The binder covers a mostly helical face of a helix-turn-helix domain protein from Bacteroidota. This surface runs from an exposed hydrophobic patch, along a helix studded with glutamates, to a loop rich in proline and methionine. The binder is a nanobody of 124 residues, and all three of its CDR loops meet the target.

Target sequence: MERIENNSDYYIALSKIESFIARGFDNLSVKETKELETLSLLVEQFETDKYPMPMQASITDVLQNIMHEKKMNKSQLSAFLEIPNSTLSSILNGKKKINMGIAKKLHSKLHIDGNLILETV

Starting nanobody: QVQLVESGGGLVQAGGSLRLSCAASRYTLNLLSMAWFRRAPGKEREFVAAISQTGGRTYYADSVKGRFTISRDHAKNTVSLQMNSLRPEDTAVYYCAIVPSIREAGLVDLADYWGQGTRVTVSA

Modelled complex:
Amino acid sequence: MERIENNSDYYIALSKIESFIARGFDNLSVKETKELETLSLLVEQFETDKYPMPMQASITDVLQNIMHEKKMNKSQLSAFLEIPNSTLSSILNGKKKINMGIAKKLHSKLHIDGNLILETV
Amino acid sequence: QVQLVESGGGLVQAGGSLRLSCAASRYTLNLLSMAWFRRAPGKEREFVAAISQTGGRTYYADSVKGRFTISRDHAKNTVSLQMNSLRPEDTAVYYCAIVPSIREAGLVDLADYWGQGTRVTVSA
Repeated sequence: MERIENNSDYYIALSKIESFIARGFDNLSVKETKELETLSLLVEQFETDKYPMPMQASITDVLQNIMHEKKMNKSQLSAFLEIPNSTLSSILNGKKKINMGIAKKLHSKLHIDGNLILETV
Repeated sequence: QVQLVESGGGLVQAGGSLRLSCAASRYTLNLLSMAWFRRAPGKEREFVAAISQTGGRTYYADSVKGRFTISRDHAKNTVSLQMNSLRPEDTAVYYCAIVPSIREAGLVDLADYWGQGTRVTVSA
């Protein structure tokens, strides 16, 4: 299979991948291993195009989850983070990029993953 | 049969962090999509997170979104789960598994591809 153009091709590709997994990878020829790699990439591309991306957590999503979990409003969260309420509002609305000072507070006080923070700076 | 080895579990206080790792001794994980599942005492296995072959797509259960991050390192042939803001309800044995795709991650009935699991205990 060189391309996945429709749902029929997609399910054929998935079925082939599942059959390779069921046989065990030690039982695949070199040609079959290459086919498995190709099919897996084609499936990923089709899912990317056909089924819009599952949302990765953003810094906004993380902050909203924290407010929900801790039963905090924006004013309470901004006080906890020791940042202005207007700054937090701007971050949540996407109007302000996080500087290094704010990034440090997010990491130290809320334990947000440093790699996620750096991707938003 | 591919042997998957989970590691990084342990006892941690609520609000703490752990990083789980998944490796294969005889097989490159780079060829397929991978997922993490967990099983709490008295419950069925449930989906946690999945990552595509390239790492370009990820998917999370709603219960862990914003707290957990799945990643892969093709050079080290590993898949990891960074777990932040842990809660007592995250207490479970965590398993990694090979899945045909991110979309098919919830249809894992391939018992032969389960890892041994790693226990995570989150105390109040």

Residues are numbered sequentially along each chain, without an antibody numbering scheme. Every structure here is predicted, and every statement about binding is computed from those structures rather than measured. Each candidate is made from the incumbent, the best design so far, and its edits carry forward only if it takes the incumbent's place.

## Candidate 1: L32G and T54N

Binder L32, in CDR1, rests against target I21, F25 and L36, while T54, in CDR2, hydrogen-bonds to target E44 through both backbone and side chain. The L32G/T54N variant has lower predicted affinity than the incumbent. No reliable pose emerges. Removing a hydrophobic side chain or a well-placed hydroxyl could each be responsible.

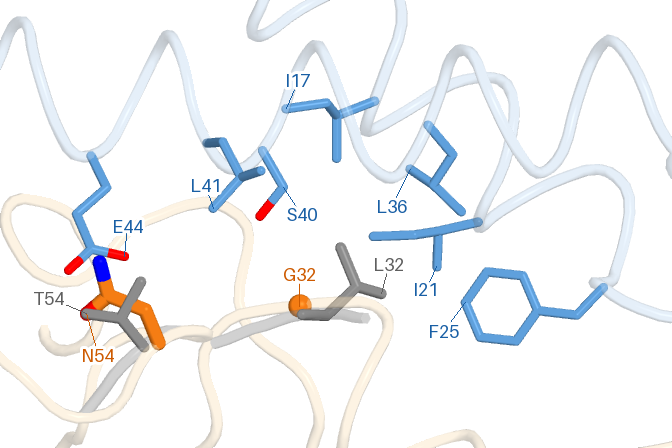
L32G and T54N are laid onto the earlier pose near target I21, F25, L36 and E44, with old side chains gray, new ones orange and target residues blue. Dashes in these pictures mark polar contacts in a single prediction; only those that persist from model to model count as bonds in the text.

## Candidate 2: P100I and R103Y

In the binder's CDR3, P100 touches target I17 and E18, and R103 hydrogen-bonds to target Y11 while lying against E47 and Y51. Predicted affinity for P100I/R103Y stays about the same. In a shifted pose, isoleucine adds target L14, and tyrosine keeps the packing but loses the hydrogen bond. Two contacts elsewhere also go, so gains and losses may cancel.

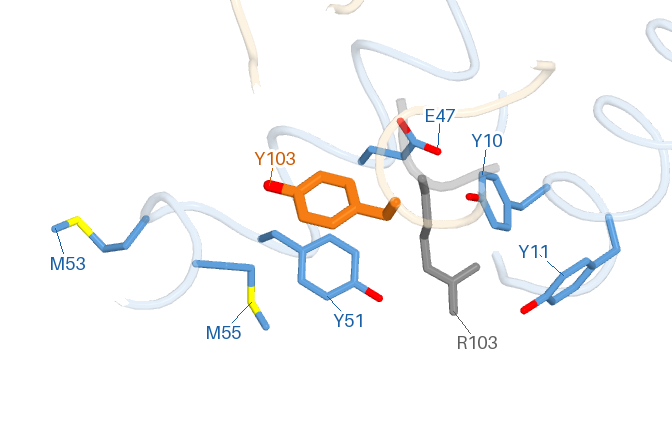
R103Y is shown with target Y10, Y11, E47 and Y51.

## Candidate 3: Y59L and S101N

Binder Y59, in CDR2, leans on target P54, and S101, in CDR3, hydrogen-bonds to target E47. The pair Y59L/S101N is predicted to match the incumbent. Leucine only grazes target M55, whereas asparagine keeps the E47 bond, adds one to target Y10 and contacts L14, perhaps offsetting the lost ring.

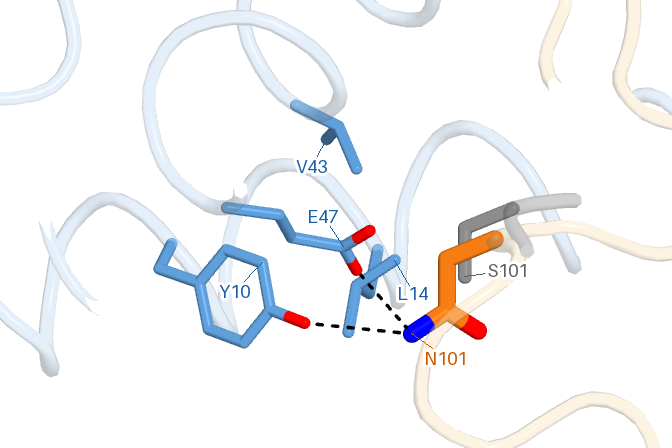
S101N is shown with target Y10, L14, V43 and E47.

## Candidate 4: Y27E and T58P

Binder Y27, in CDR1, lies against target F25, and T58, in CDR2, just brushes target P54. The computed verdict on Y27E/T58P is essentially unchanged binding. Neither new residue holds a contact, but the pose moves, bringing binder D112 onto target I21 and binder Y113 onto F25. This may compensate for the missing tyrosine.

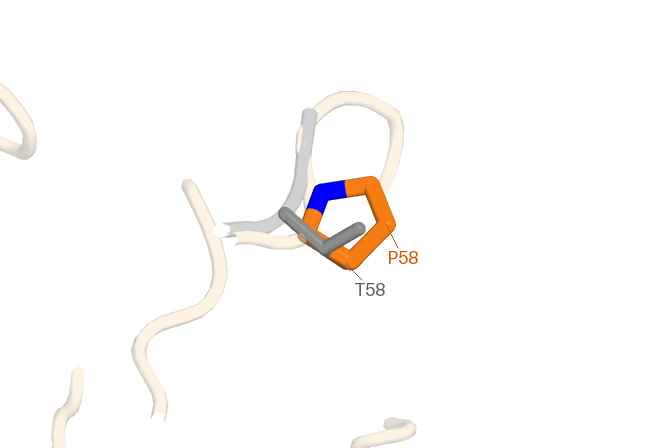
T58P is shown with the old binder laid onto the new pose and no target residue near enough to draw.

## Candidate 5: T54N and I102V

T54N again replaces the threonine bonded to target E44, and I102V shortens a CDR3 residue that skims target E47. This form is predicted to grip the target less tightly. Its placement is uncertain. Both candidates containing T54N fall behind, which casts suspicion on that edit without isolating it.

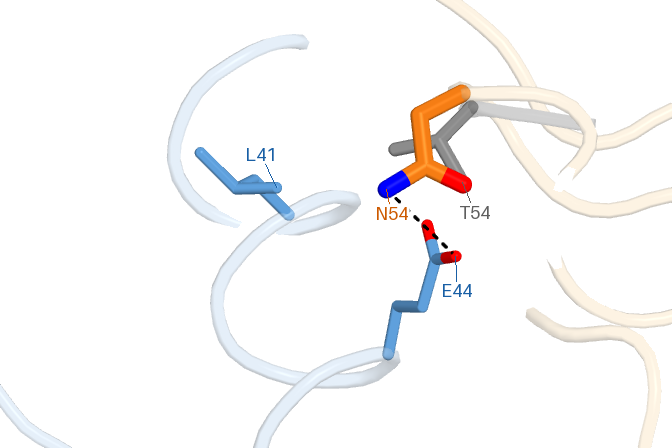
T54N is shown with target L41 and E44.

## Candidate 6: S52L

Binder S52, in CDR2, supplies another hydrogen bond to target E44. Variant S52L has lower predicted affinity than the incumbent and no dependable pose. Leucine's side chain cannot donate a hydrogen bond, and its bulk probably crowds the carboxylate.

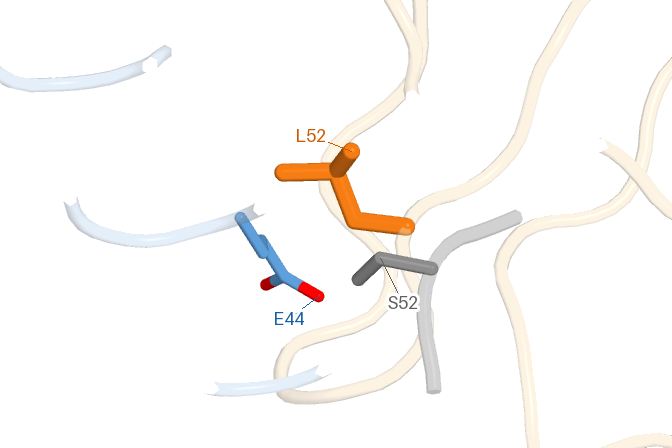
S52L is shown with target E44.

## Candidate 7: I102F and E104A

In CDR3, binder I102 scarcely reaches target E47, and binder E104 sits against target L14. Predicted affinity for I102F/E104A goes up, and it becomes the incumbent. The pose shifts, with phenylalanine settling on target P54 and alanine making no lasting contact. Binder R57 and Y59 gain hydrogen bonds to the target's P52 backbone and Q56, respectively. Aromatic packing on proline may help, as may removing a charge beside leucine.

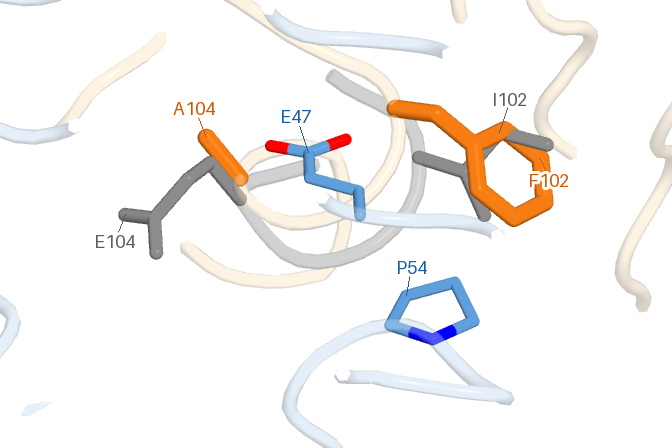
I102F and E104A are shown with target E47 and P54, the old binder laid onto the new pose.

## Candidate 8: Q53I and F102W

Binder Q53, in CDR2, touches target S40 and L41 and hydrogen-bonds to the L41 backbone, while its own backbone bonds to E44. Binder F102 covers target P54. Together, Q53I and F102W are predicted to underperform the incumbent. Without a trustworthy pose, a lost polar side chain and an oversized ring remain equally plausible causes.

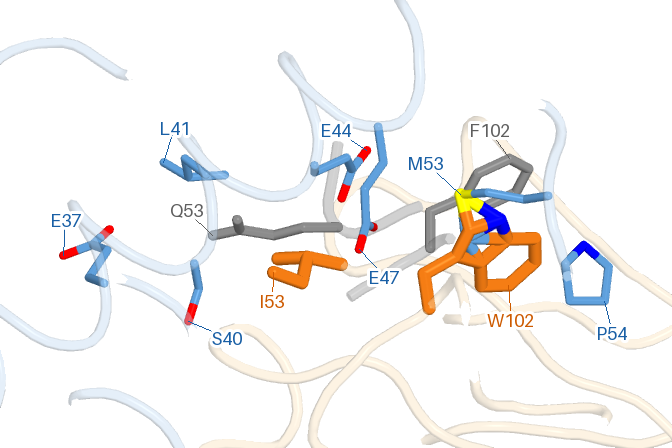
Q53I and F102W are shown with target S40, L41, E44 and P54.

## Candidate 9: T54E

T54E puts a carboxylate in place of the binder hydroxyl that bonds to target E44. The computed verdict is reduced binding. No clear pose forms, and charge repulsion is a likely contributor. Since neutral asparagine also appears only in losing candidates, the small hydroxyl side chain itself may matter.

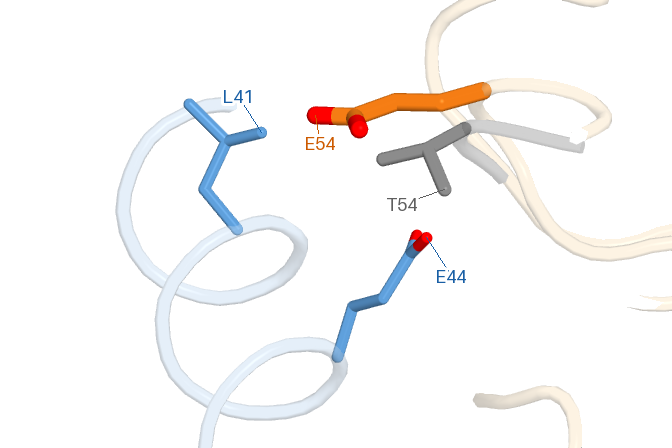
T54E is shown with target L41 and E44.

## Candidate 10: A104L and G106V

In CDR3, binder A104 has no stable partner, and G106 lightly touches target P54, M55 and A57. The A104L/G106V form is predicted to grip more tightly and becomes the incumbent. In a shifted pose, both new side chains graze target M55, and leucine also brushes L14. Binder Y59 loses target Q56, and binder L107 loses M55. Extra hydrophobic cover may help, but these contacts do not clearly explain the gain.

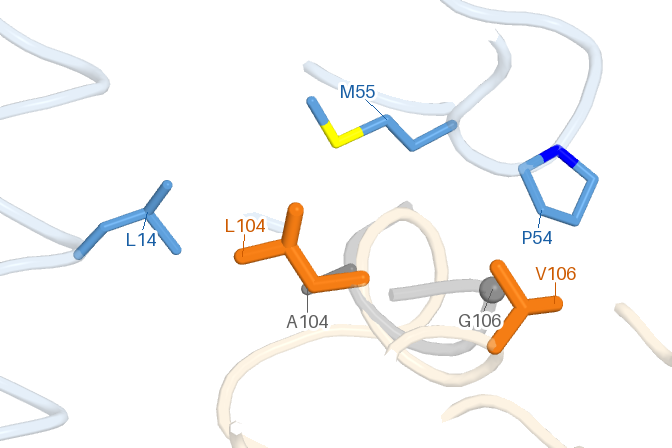
A104L and G106V are shown with target L14, P54 and M55.

## Candidate 11: F102L and V106A

Binder F102 rests on target P54, and V106 skims M55. Variant F102L/V106A has lower predicted affinity than the incumbent. Leucine only grazes target E47 and alanine target D113, while binder R103 loses its backbone bond to E47. Leaving P54 without the phenyl ring is a plausible cause, though V106A may contribute.

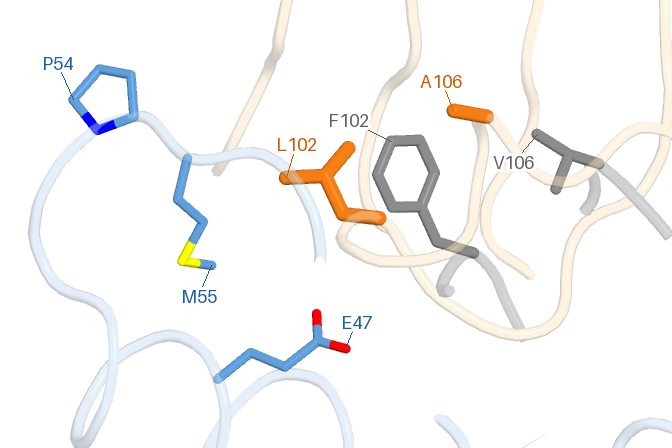
F102L and V106A are shown with target E47, P54 and M55.

## Candidate 12: R103W

Binder R103 now hydrogen-bonds to target Y10, lies along E47 and Y51, and makes backbone bonds to E47 and M55. Predicted affinity for R103W goes down. Tryptophan packs broadly against target Y10, E47, Y51, P54 and M55, but retains only the M55 bond. The pose shifts and binder Q53 loses two hydrogen bonds, suggesting that the added packing does not repay the polar losses.

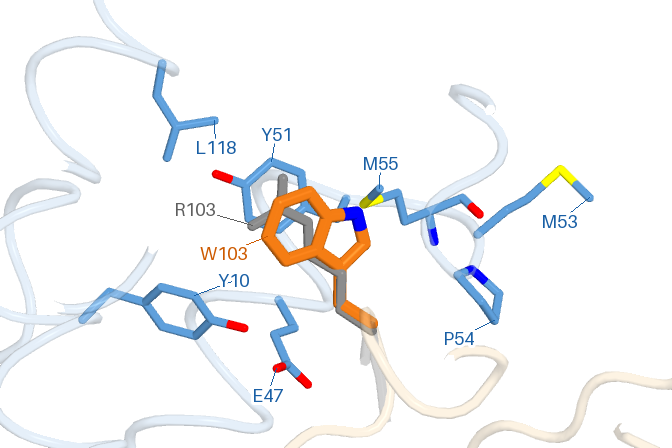
R103W is shown with target Y10, E47, Y51 and M55, the old binder laid onto the new pose.

## Candidate 13: S101G and F102L

Binder S101 hydrogen-bonds to target E47, and F102 sits on P54. The pair S101G/F102L is predicted to underperform the incumbent. Glycine makes only glancing contacts, and leucine leaves P54, although its backbone bonds to E47. Either the missing hydroxyl or the missing ring could account for the decline.

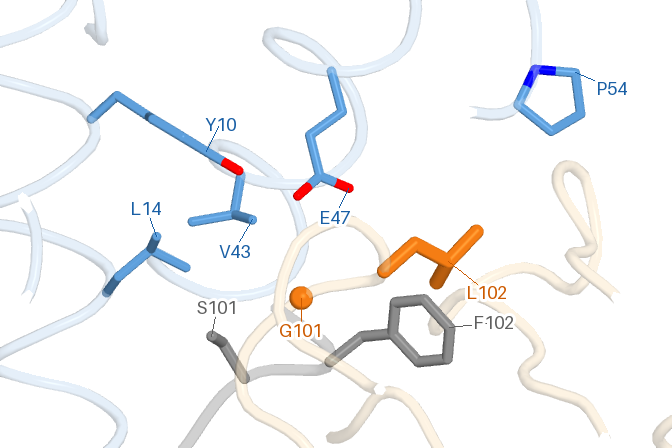
S101G and F102L are shown with target L14, V43, E47 and P54.

## Candidate 14: P100I and S101G

Binder P100 touches target E18, next to the bond between binder S101 and target E47. The computed verdict on P100I/S101G is reduced binding. Isoleucine spreads over target L14, I17, E18 and I21, but glycine gives up the E47 bond. P100I was tolerated in an earlier pairing, so S101G, which may also loosen the loop, is the likelier cause.

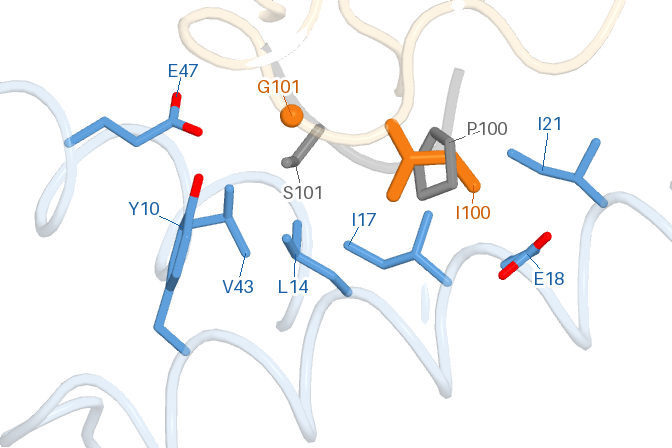
P100I and S101G are shown with target L14, I17, E18, I21 and E47.

## Candidate 15: T28W

Binder T28, in CDR1, makes no persistent target contact. The T28W form is predicted to grip about as tightly as the incumbent, which stays. Tryptophan reaches target F25, but binder Q53 loses its contacts with target S40 and its bond to the L41 backbone, possibly an even trade.

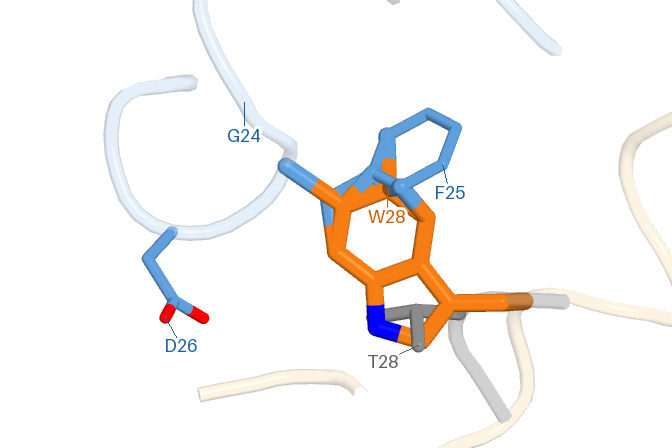
T28W is shown with target G24, F25 and D26.

## Candidate 16: D109Q

Binder D109, in CDR3, has no regular partner on the target. Variant D109Q has higher predicted affinity and becomes the incumbent. The pose adjusts, and glutamine lightly touches target I59, K96 and K97. Such faint contacts leave the gain unexplained, particularly as nearby lysines would ordinarily favor aspartate.

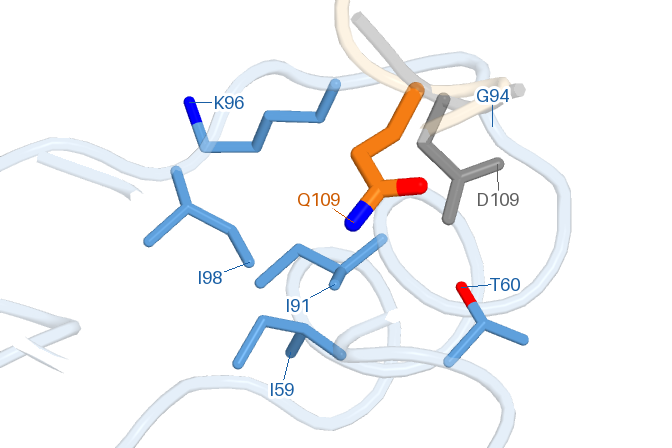
D109Q is shown with target I59, T60 and K96, the old binder laid onto the new pose.

## Candidate 17: L32M and S52D

Binder L32 nestles against target I21 and F25, and S52 hydrogen-bonds to E44. Predicted affinity for L32M/S52D goes down sharply. Methionine trades both of leucine's partners for target L36, and aspartate sets a negative charge beside E44. Replacing a hydrogen bond with repulsion probably costs most, though the two edits are not separated.

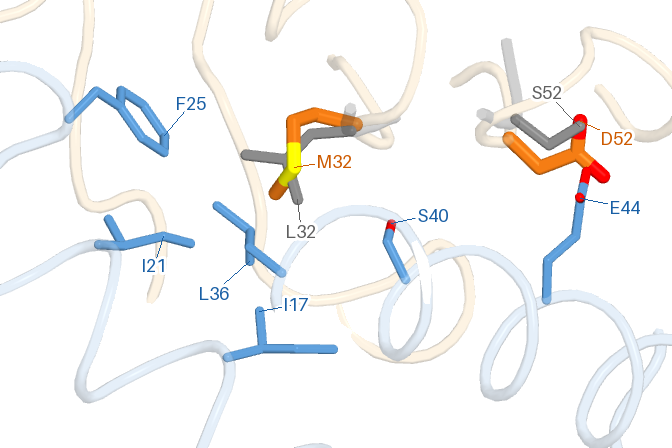
L32M and S52D are shown with target I21, F25, L36 and E44.

## Candidate 18: Q53R and G56R

In CDR2, binder Q53 contacts target L41 and bonds to E44 through its backbone, while G56 just brushes E44. The pair Q53R/G56R is predicted to underperform the incumbent. Binder R53 gains a salt bridge to target E37 and hydrogen bonds to S40 and the E37 backbone, whereas R56 remains peripheral. The contacts do not explain the loss.

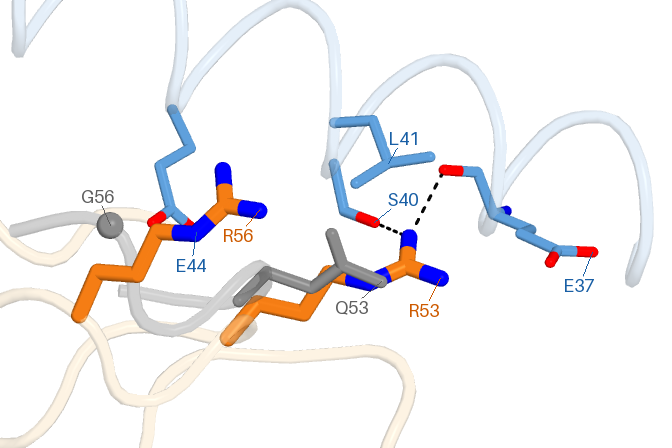
Q53R and G56R are shown with target E37, S40, L41 and E44.

## The resulting design

The best design is candidate 16, which carries I102F, E104L (by way of alanine), G106V and D109Q, all in CDR3. Its predicted binding is far better than that of the starting nanobody, and its interface is modelled with moderate confidence.

Final nanobody: QVQLVESGGGLVQAGGSLRLSCAASRYTLNLLSMAWFRRAPGKEREFVAAISQTGGRTYYADSVKGRFTISRDHAKNTVSLQMNSLRPEDTAVYYCAIVPSFRLAVLVQLADYWGQGTRVTVSA

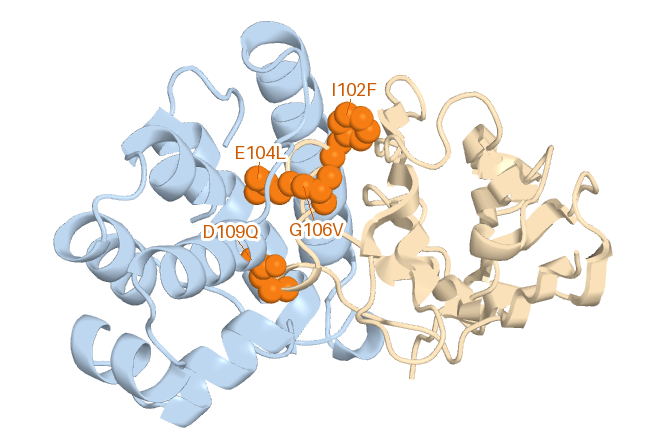
The final complex is shown with the target pale blue, the binder pale orange and side chains that differ from the start as orange spheres.

The predictions favor a binder that meets the target's central glutamates with compact hydrogen-bond donors. Binder S52 and T54, helped by the CDR2 backbone, surround target E44, and every candidate that replaces either falls behind. Target E47 pairs with binder S101, where asparagine also seems acceptable. At binder position 103, arginine combines packing with hydrogen bonding and is preferred to tryptophan, although tyrosine is tolerated in one early pairing.

On either side, the predictions favor hydrophobic cover. Binder L32 and Y113 lie on target I21 and F25, with binder V2, L29 and I98 also around F25. At the target loop, binder Y59 and F102 place rings against P54, and binder L104 meets M55. The support for F102, L104 and V106 comes from paired edits, whereas the preference for glutamine over aspartate at binder position 109 is isolated but unexplained.

The modelled results argue against acidic or bulky side chains at binder positions 52 and 54 and, less firmly, against glycine at 101 or leucine at 102. They favor adding packing at the target loop while keeping the hydrogen bonds to target E44 and E47 intact.